# Designing a minibinder against an SCP2 domain-containing protein

The target is an SCP2 domain-containing protein from an Actinomycetes bacterium.

Target sequence: MAVKFLSEEWTQAVQDALNSNDAFKSSAGSQSAKVVQVVNGPDGETKYWFKLEGGAASLGLGDLPDGTPDATITQDYDTAKALATNELTGTAAYMSGKLRVSGDLMKLMQLQGALGQMPAALKDVDVEY

Starting binder sequence: MPRSESEKEFIVRLLERVERAMEKAGVKGAAMFLAANFLVAVLSSEAPRKLKERFVERFIKALQ

A model of the two together, with the target as the first chain:
């Protein structure tokens, strides 16, 4: 069953998939990170947050519920959709300035293992656009 | 004459290497959206180039 991209159901599906994957959980270990993603579309702004804490991932819509994000990534909806549908590469998005990043980006370096496990964990999440 | 690679050119080279690996692994959907976002963020940091290269190497290894 497909979930709508960047919906509450999408955040729950991503969270469940990450936390059900043993390789992701093992790679995440005791690391922590808080990232907010801002997506601007024709109907306005959608924020969602990603948190890695205590060996588990959590995601939700709106403002981060606790503390200050380590990093914020801003893009428009067309960019987010194009990345998700493989119509735009991350390289092209970077070169054209479509992804704006700020914050303590050095802290995200600790996530190299966990980020590499995300594709396998998320491969079966069906998304409707 | 020393070779000068801009930071932008360096980041692009790393992104292209990772993207080849992700394409080979069949990455798409939510995974591609999140991976592209986090990779651009990490590689845009002020970390030394050696750390960015190590990050990419470990990311690619984890895809396997």
């Amino acid at each position: 069953m497909a979930v709508k991209f960047l919906s509450e159901e999408w955040t729950q599906a991503v969270q469940d998939a990450l936390n059900s994957n043993d390789a992701f959980k093992s790679s995440a270990g005791s690391q922590s990170a808080k990232v907010v993603q801002v997506v601007n579309g024709p109907d306005g702004e959608t924020k969602y947050w990603f948190k890695l804490e205590g060996g588990a991932a959590s995601l939700g819509l709106g403002d981060l519920p606790d503390g200050t994000p380590d990093a914020t990534i801003t893009q428009d909806y067309d960019t987010a959709k194009a990345l998700a549908t493989n119509e735009l590469t991350g390289t092209a998005a970077y070169m054209s300035g479509k992804l704006r990043v700020s914050g303590d980006l050095m802290k995200l370096m600790q996530l190299q293992g966990a980020l590499g496990q995300m594709p396998a964990a998320l491969k079966d999440v069906d998304v409707e656009y | 004459m020393p070779r000068s690679e801009s930071e932008k050119e360096f980041i692009v080279r790393l992104l292209e290497r990772v993207e080849r690996a992700m394409e080979k692994a069949g990455v798409k959907g939510a995974a591609m959206f999140l991976a592209a976002n986090f990779l651009v963020a990490v590689l845009s940091s002020e970390a030394p180039r050696k750390l960015k290269e190590r990050f990419v190497e470990r990311f690619i290894k984890a895809l396997q």

Every structure and binding effect described here is a computed prediction, and none is an experimental measurement.

## Helix 2 and its flanks

What happens if the starting binder, our first template, takes the substitutions K28L/A36G? Its loop residue K28 grazes target A84 and N86, while A36, in helix 2, rests against target L83.

The variant comes out far behind in the prediction. G36 has no steady contact, L28 only brushes target N86, and binder A30 and L34 lose target W10 and M118, respectively. Glycine may loosen the helix as well as removing a contact, though either substitution could contribute.

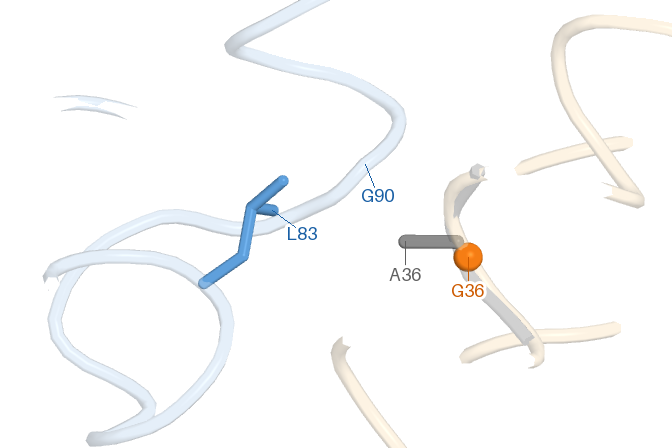
A36G beside target L83 and G90, with the old side chain gray, the new residue orange and target residues blue. The close-ups each come from a single predicted structure, whose polar contacts are dashed; the text counts only contacts that most of the models share.

How does V40L/S44T/A62S fare? In helix 2, V40 touches target Y94 and L99, and S44 skims Y94, V101 and L105. Binder A62, in helix 3, meets target G116.

Predicted binding is weaker. L40 keeps the same partners, T44 leans on target Y94, and S62 hydrogen-bonds to target Q117 and the G113 backbone. Those bonds may not repay the losses elsewhere, as binder E16 leaves target T91 and binder S45 leaves target M106.

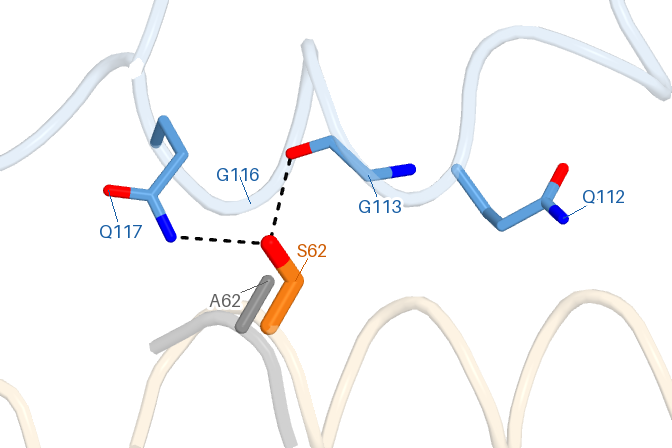
A62S with target Q112, G113, G116 and Q117.

What would you expect from L15K/M32Y? L15, in helix 1, lies against target T91 and Y94, whereas M32, in helix 2, only just reaches target L83 and N86.

The predicted effect is negative. Y32 gains contact with target L83 and T89 and bonds to the G90 backbone, but binder K8, V12 and E16 all lose contacts. K15 keeps leucine's partners, yet its charge may unsettle helix 1.

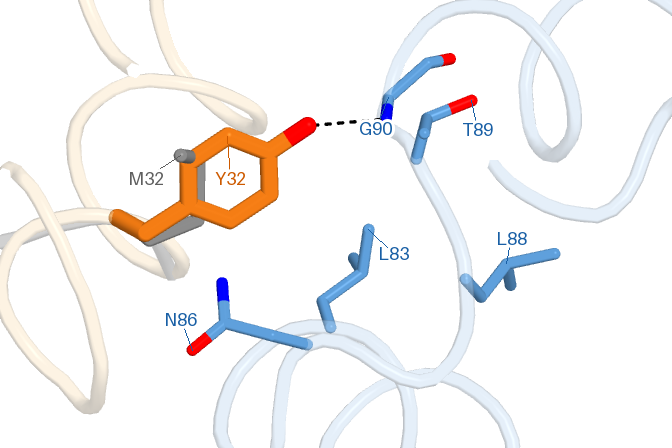
M32Y near target L83, T89 and G90.

And F33Y/A36K, both in helix 2? F33 sits among target F5, L6, W10, Y48, A80 and A84, and A36 touches target L83.

This pair is predicted to strengthen binding, and it becomes the template. Y33 stays in the aromatic pocket and adds hydrogen bonds to target Y48 and Q75. K36 bonds to target N86 and the backbones of L83 and L88. The pocket's polar groups plausibly welcome a hydroxyl, while lysine can offer its amine to backbone carbonyls that alanine cannot bond to. The credit belongs to the pair.

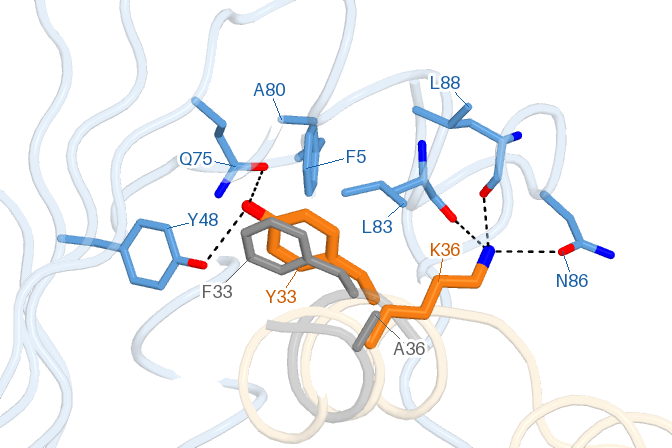
F33Y/A36K among target Y48, Q75, L83, N86 and L88.

Where does E19V/K36R/R58F land? E19, in helix 1, hydrogen-bonds to target G90 and T91, K36 holds target L83, N86 and L88, and R58, in helix 3, lies along target Q112.

It lands far behind the template in the prediction. V19 has no steady contact, R36 touches target L83 without lysine's hydrogen bonds, and F58 meets target Q112 and G113. Losing neighboring polar anchors together is the likeliest explanation.

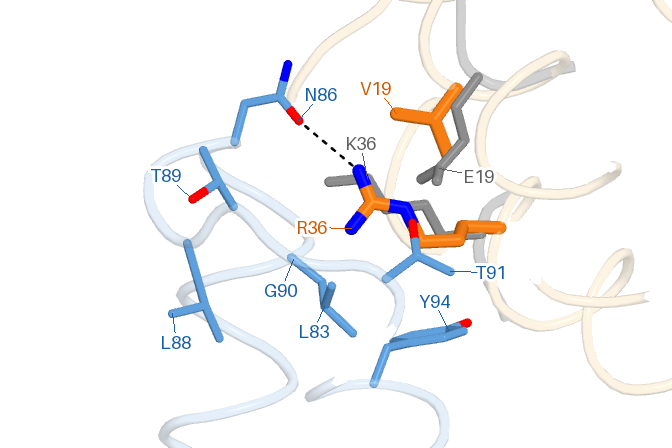
E19V/K36R with target L83, N86, G90 and T91.

What about A41F/L51F/R58M? A41, in helix 2, touches target I73. In helix 3, L51 grazes target M109 and R58 meets target Q112.

Predicted binding is much weaker, although contacts multiply. F41 reaches target A71, I73, V101 and L108, while F51 and M58 both touch target Q112. Binder N37, however, loses target Q37. A phenyl ring may be too bulky for the space alanine occupies, displacing helix 2.

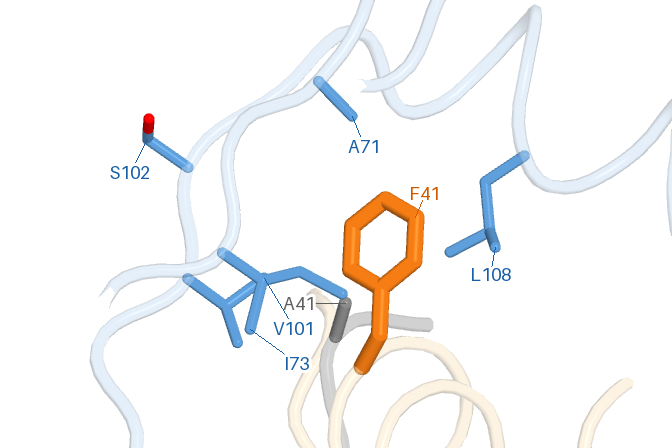
A41F among target A71, I73, V101 and L108.

## Helices 1 and 3 alongside the central helix

How would you rank L15N/F38H/L51P? L15 contacts target T91 and Y94, F38 in helix 2 nestles among target V35, F50, L115 and M118, and L51 skims target M109.

Predicted binding is about the same, and the template stays. N15 hydrogen-bonds to target T91, H38 keeps target L115 and M118, and P51 remains peripheral. Helix 1 gives up contacts with target Y94, while binder Y33 gains a bond to target Q37. New polar bonds may offset lost packing, but the contacts do not settle it.

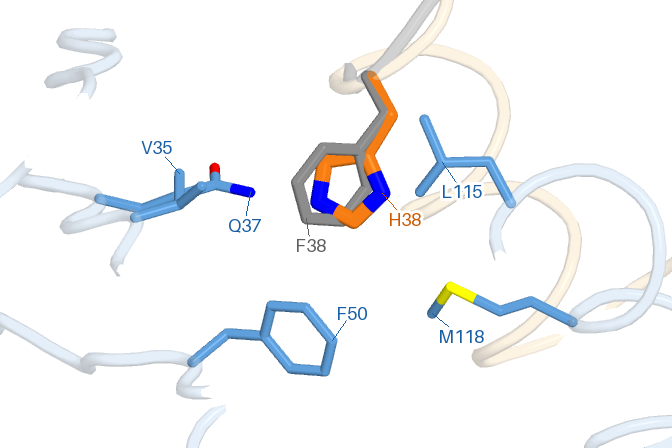
F38H with target V35, F50, L115 and M118.

What does the conservative set K8R/E19D/L63I do? K8, in helix 1, touches target Y94 and bonds to the M95 backbone. Binder E19 engages target T89, G90 and T91, and L63, in helix 3, touches target P119.

The variant comes out ahead in the prediction and becomes the template. R8 preserves lysine's contacts, D19 keeps the bonds to target T91, and I63 adds target G116. The backbone of binder L15 now bonds to T91 too. The shorter acid may draw helix 1 closer, though no substitution is tested alone.

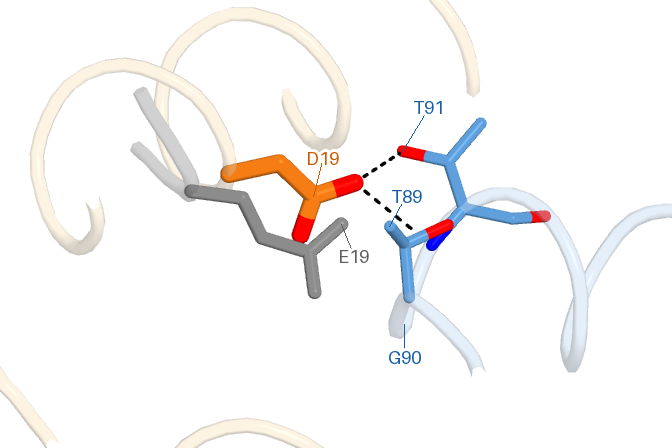
E19D beside target T89, G90 and T91.

What do L51F/R58M do without A41F? As before, L51 glances off target M109 and R58 rests on target Q112.

The prediction hardly moves, so neither is kept. F51 only brushes target M109 and Q112, and M58 retains the Q112 contact. This points to A41F as the cause of the earlier large loss, although the template has since changed.

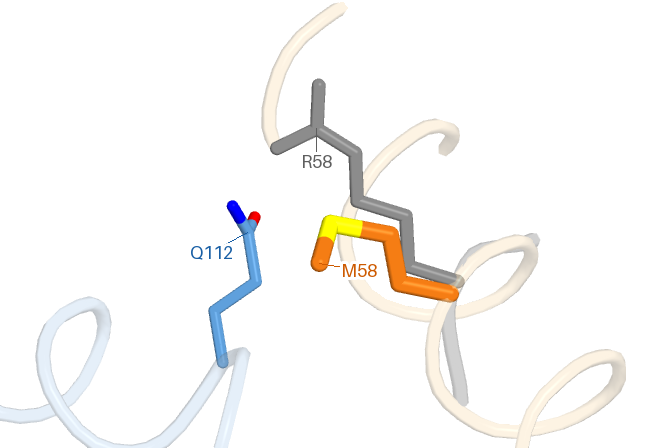
R58M next to target Q112.

## Along helix 2

Suppose we make A31F/M32V, near the start of helix 2: what follows? A31 fits against target M118, P119 and L122, and in this template M32 contacts target A84 and N86.

The pair is predicted to weaken binding. F31 finds no new partners, V32 only grazes target L83 and N86, and binder I63 loses target G116. The ring may crowd a site that alanine already fills, while valine is shorter than methionine and less suited to a helix.

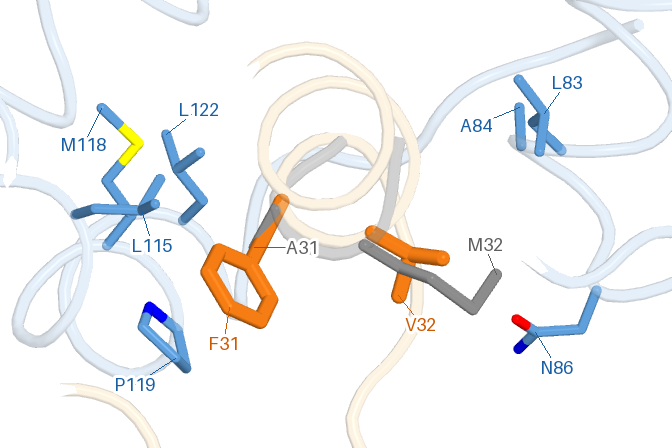
A31F/M32V with target A84, N86, M118, P119 and L122.

Which way does V27T/A41V/S44L go? Loop residue V27 touches target P119, A41 touches target I73, and S44 lightly meets target Y94, V101 and L105.

The predicted effect is strongly negative. T27 keeps its partner, V41 adds target V101, L105 and L108, and L44 settles on target Y94, but binder V40 loses target G90 and Y94. As with A41F, extra bulk at position 41 may lift the helix from its seat, and L44 may compete with V40.

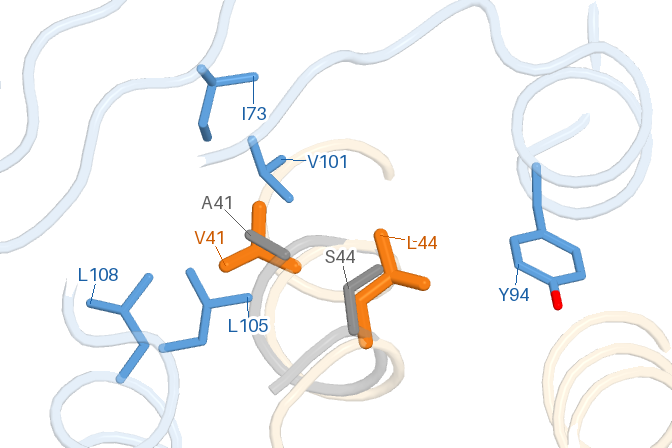
A41V/S44L among target I73, Y94, V101, L105 and L108.

How does K36R/L51Y compare with the template? K36 bonds to target N86 and the L83 and L88 backbones, while L51 scarcely reaches target M109.

The two are roughly level in the prediction, and the template is retained. R36 reproduces lysine's hydrogen bonds, and Y51 stays marginal. Arginine can evidently serve here, so the large loss with E19V/K36R/R58F more likely involves E19V, or the combination, than arginine alone.

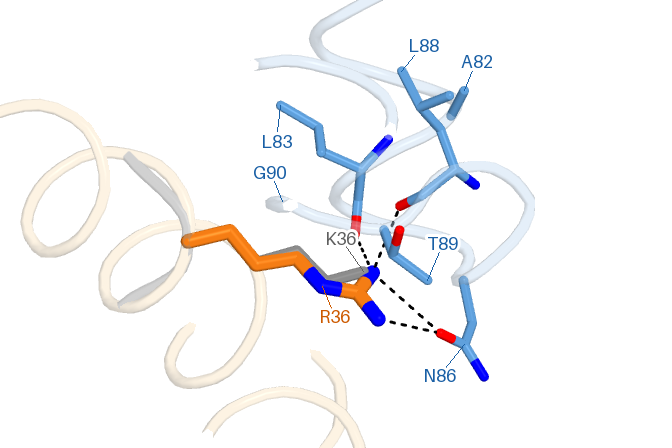
K36R with target L83, N86, L88, T89 and G90.

What is your guess for N37P/A62H? N37, midway along helix 2, hydrogen-bonds to target Q75, and A62 sits against target G116.

Predicted binding is far weaker. P37 touches target I73 but loses the Q75 bond, and binder K36 slips off target T89 and G90. H62 adds contact with target G113 and bonds to Q117. Proline lacks a backbone amide hydrogen and probably distorts the helix, though histidine may share the blame.

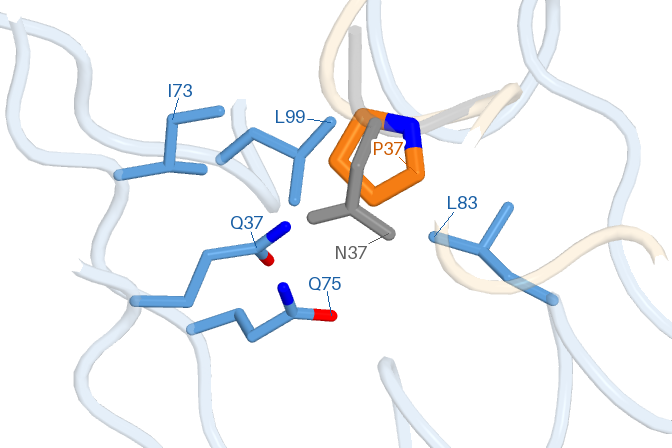
N37P near target Q37, I73 and Q75.

And if we try M32F/F38Y? M32 lies on target A84 and N86, and F38 is surrounded by target V35, F50, I73, L111, L115 and M118.

The predicted effect is neutral, and the template stands. Y38 keeps those neighbors and adds a hydrogen bond to target Q37, while F32 turns toward target P119. Binder D19 loses its bond to the target T91 backbone. Gains and losses may cancel, or the new bond may merely repay the cost of burying a hydroxyl.

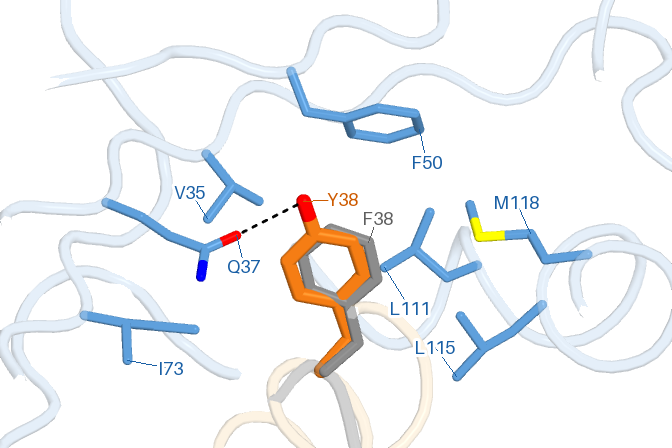
F38Y among target V35, Q37, F50, L115 and M118.

## Helix 3 and the edges of the interface

What comes of A35R/F55V/R58A? A35, in helix 2, grazes target L115. In helix 3, F55 spreads across target M109, L111, Q112 and L115, and R58 also touches Q112.

These substitutions are predicted to weaken binding greatly. V55 retains only target M109 and Q112, A58 has no lasting contact, and R35 reaches target P119. Binder F38 also loses target L111. Shrinking F55 probably leaves a hydrophobic gap, although the other substitutions may add to the cost.

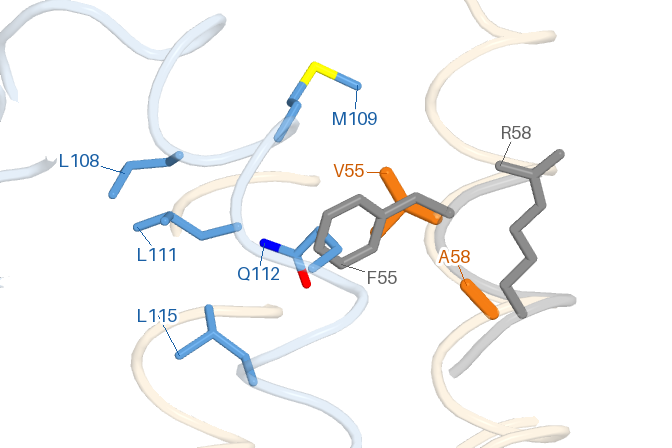
F55V/R58A with target M109, L111, Q112 and L115.

Where would you place V18A/M32F/V42A? V18, in helix 1, makes no steady contact with the target. In helix 2, M32 meets target A84 and N86, and V42 meets target L108.

Predicted binding is essentially unchanged, so nothing carries forward. A18 remains out of contact, F32 again faces target P119, and A42 still reaches target L108. Neither valine seems to be essential.

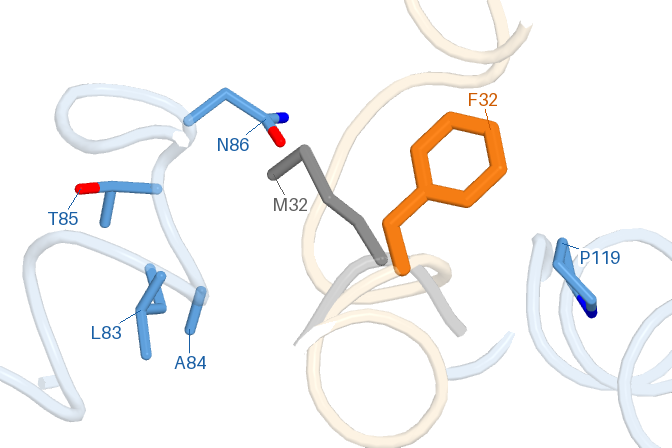
M32F with target A84, N86 and P119.

What is the effect of L15M/L51Y? L15 leans on target T91 and Y94 and bonds to T91 through its backbone, while L51 brushes target M109.

The variant about ties with the template in the prediction and is set aside. M15 keeps the backbone bond and trades target Y94 for G90, and Y51 still only skims target M109. Methionine appears to be an adequate nonpolar stand-in for leucine.

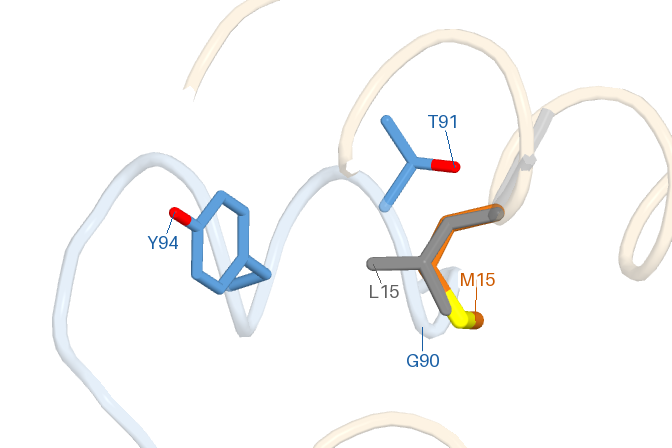
L15M beside target G90, T91 and Y94.

How does helix 2 respond to A31D/A35V? A31 faces target M118, P119 and L122, and A35 lightly touches target L115.

The variant comes out behind in the prediction. D31 hydrogen-bonds to target W10 but keeps only L122 of its former partners. V35 reaches target P119, and binder M32 leaves target A84 and N86. Placing a charge on this nonpolar patch probably costs more than the bond returns, though valine may also disturb the helix.

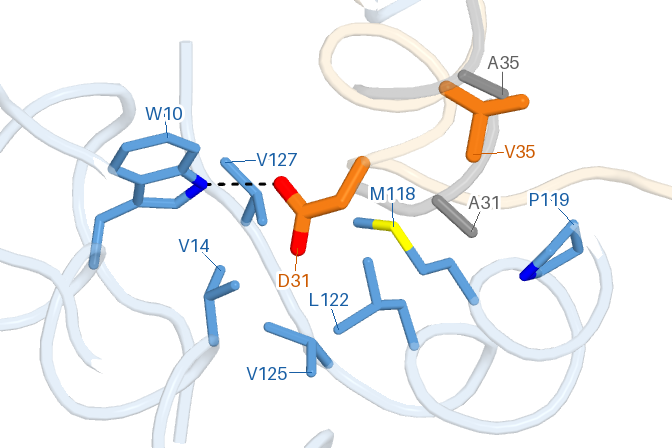
A31D/A35V with target W10, M118, P119 and L122.

## The whole interface

The best design combines F33Y/A36K with K8R/E19D/L63I. Its predicted binding is much stronger than the starting binder's, and its interface is modelled with confidence.

Final sequence: MPRSESEREFIVRLLERVDRAMEKAGVKGAAMYLAKNFLVAVLSSEAPRKLKERFVERFIKAIQ

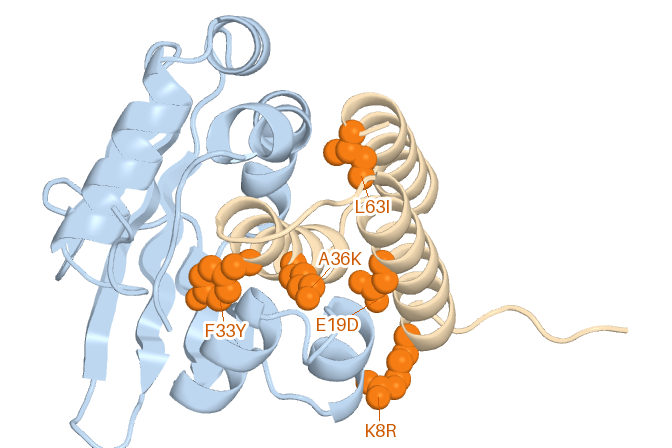
The final complex, with the target pale blue, the binder pale orange and side chains that differ from the start as orange spheres.

So what does this target want? The predictions favor a largely hydrophobic helix 2 with well-placed polar groups. Tyrosine at binder position 33 fills the aromatic pocket and bonds to target Y48 and Q75, and binder N37 also bonds to Q75. Lysine or arginine at 36 reaches target N86 and the L83 and L88 backbones. Position 38 carries a ring, with phenylalanine, tyrosine and histidine all appearing tolerated.

On the flanks, the predictions favor an acid at binder position 19 for target T91, with aspartate preferred in the company of binder R8 and I63. They also favor a large hydrophobic side chain at 55 to cover target L111 and L115. Binder position 51 accepts varied side chains.

The predictions disfavor variants with added bulk at 41, bulk or charge at 31, glycine at 36 or proline at 37, although each warning is inferred from combined substitutions. Extra contacts alone do not ensure stronger predicted binding: the favored designs keep helix 2 intact and leave small residues where it lies closest to the target.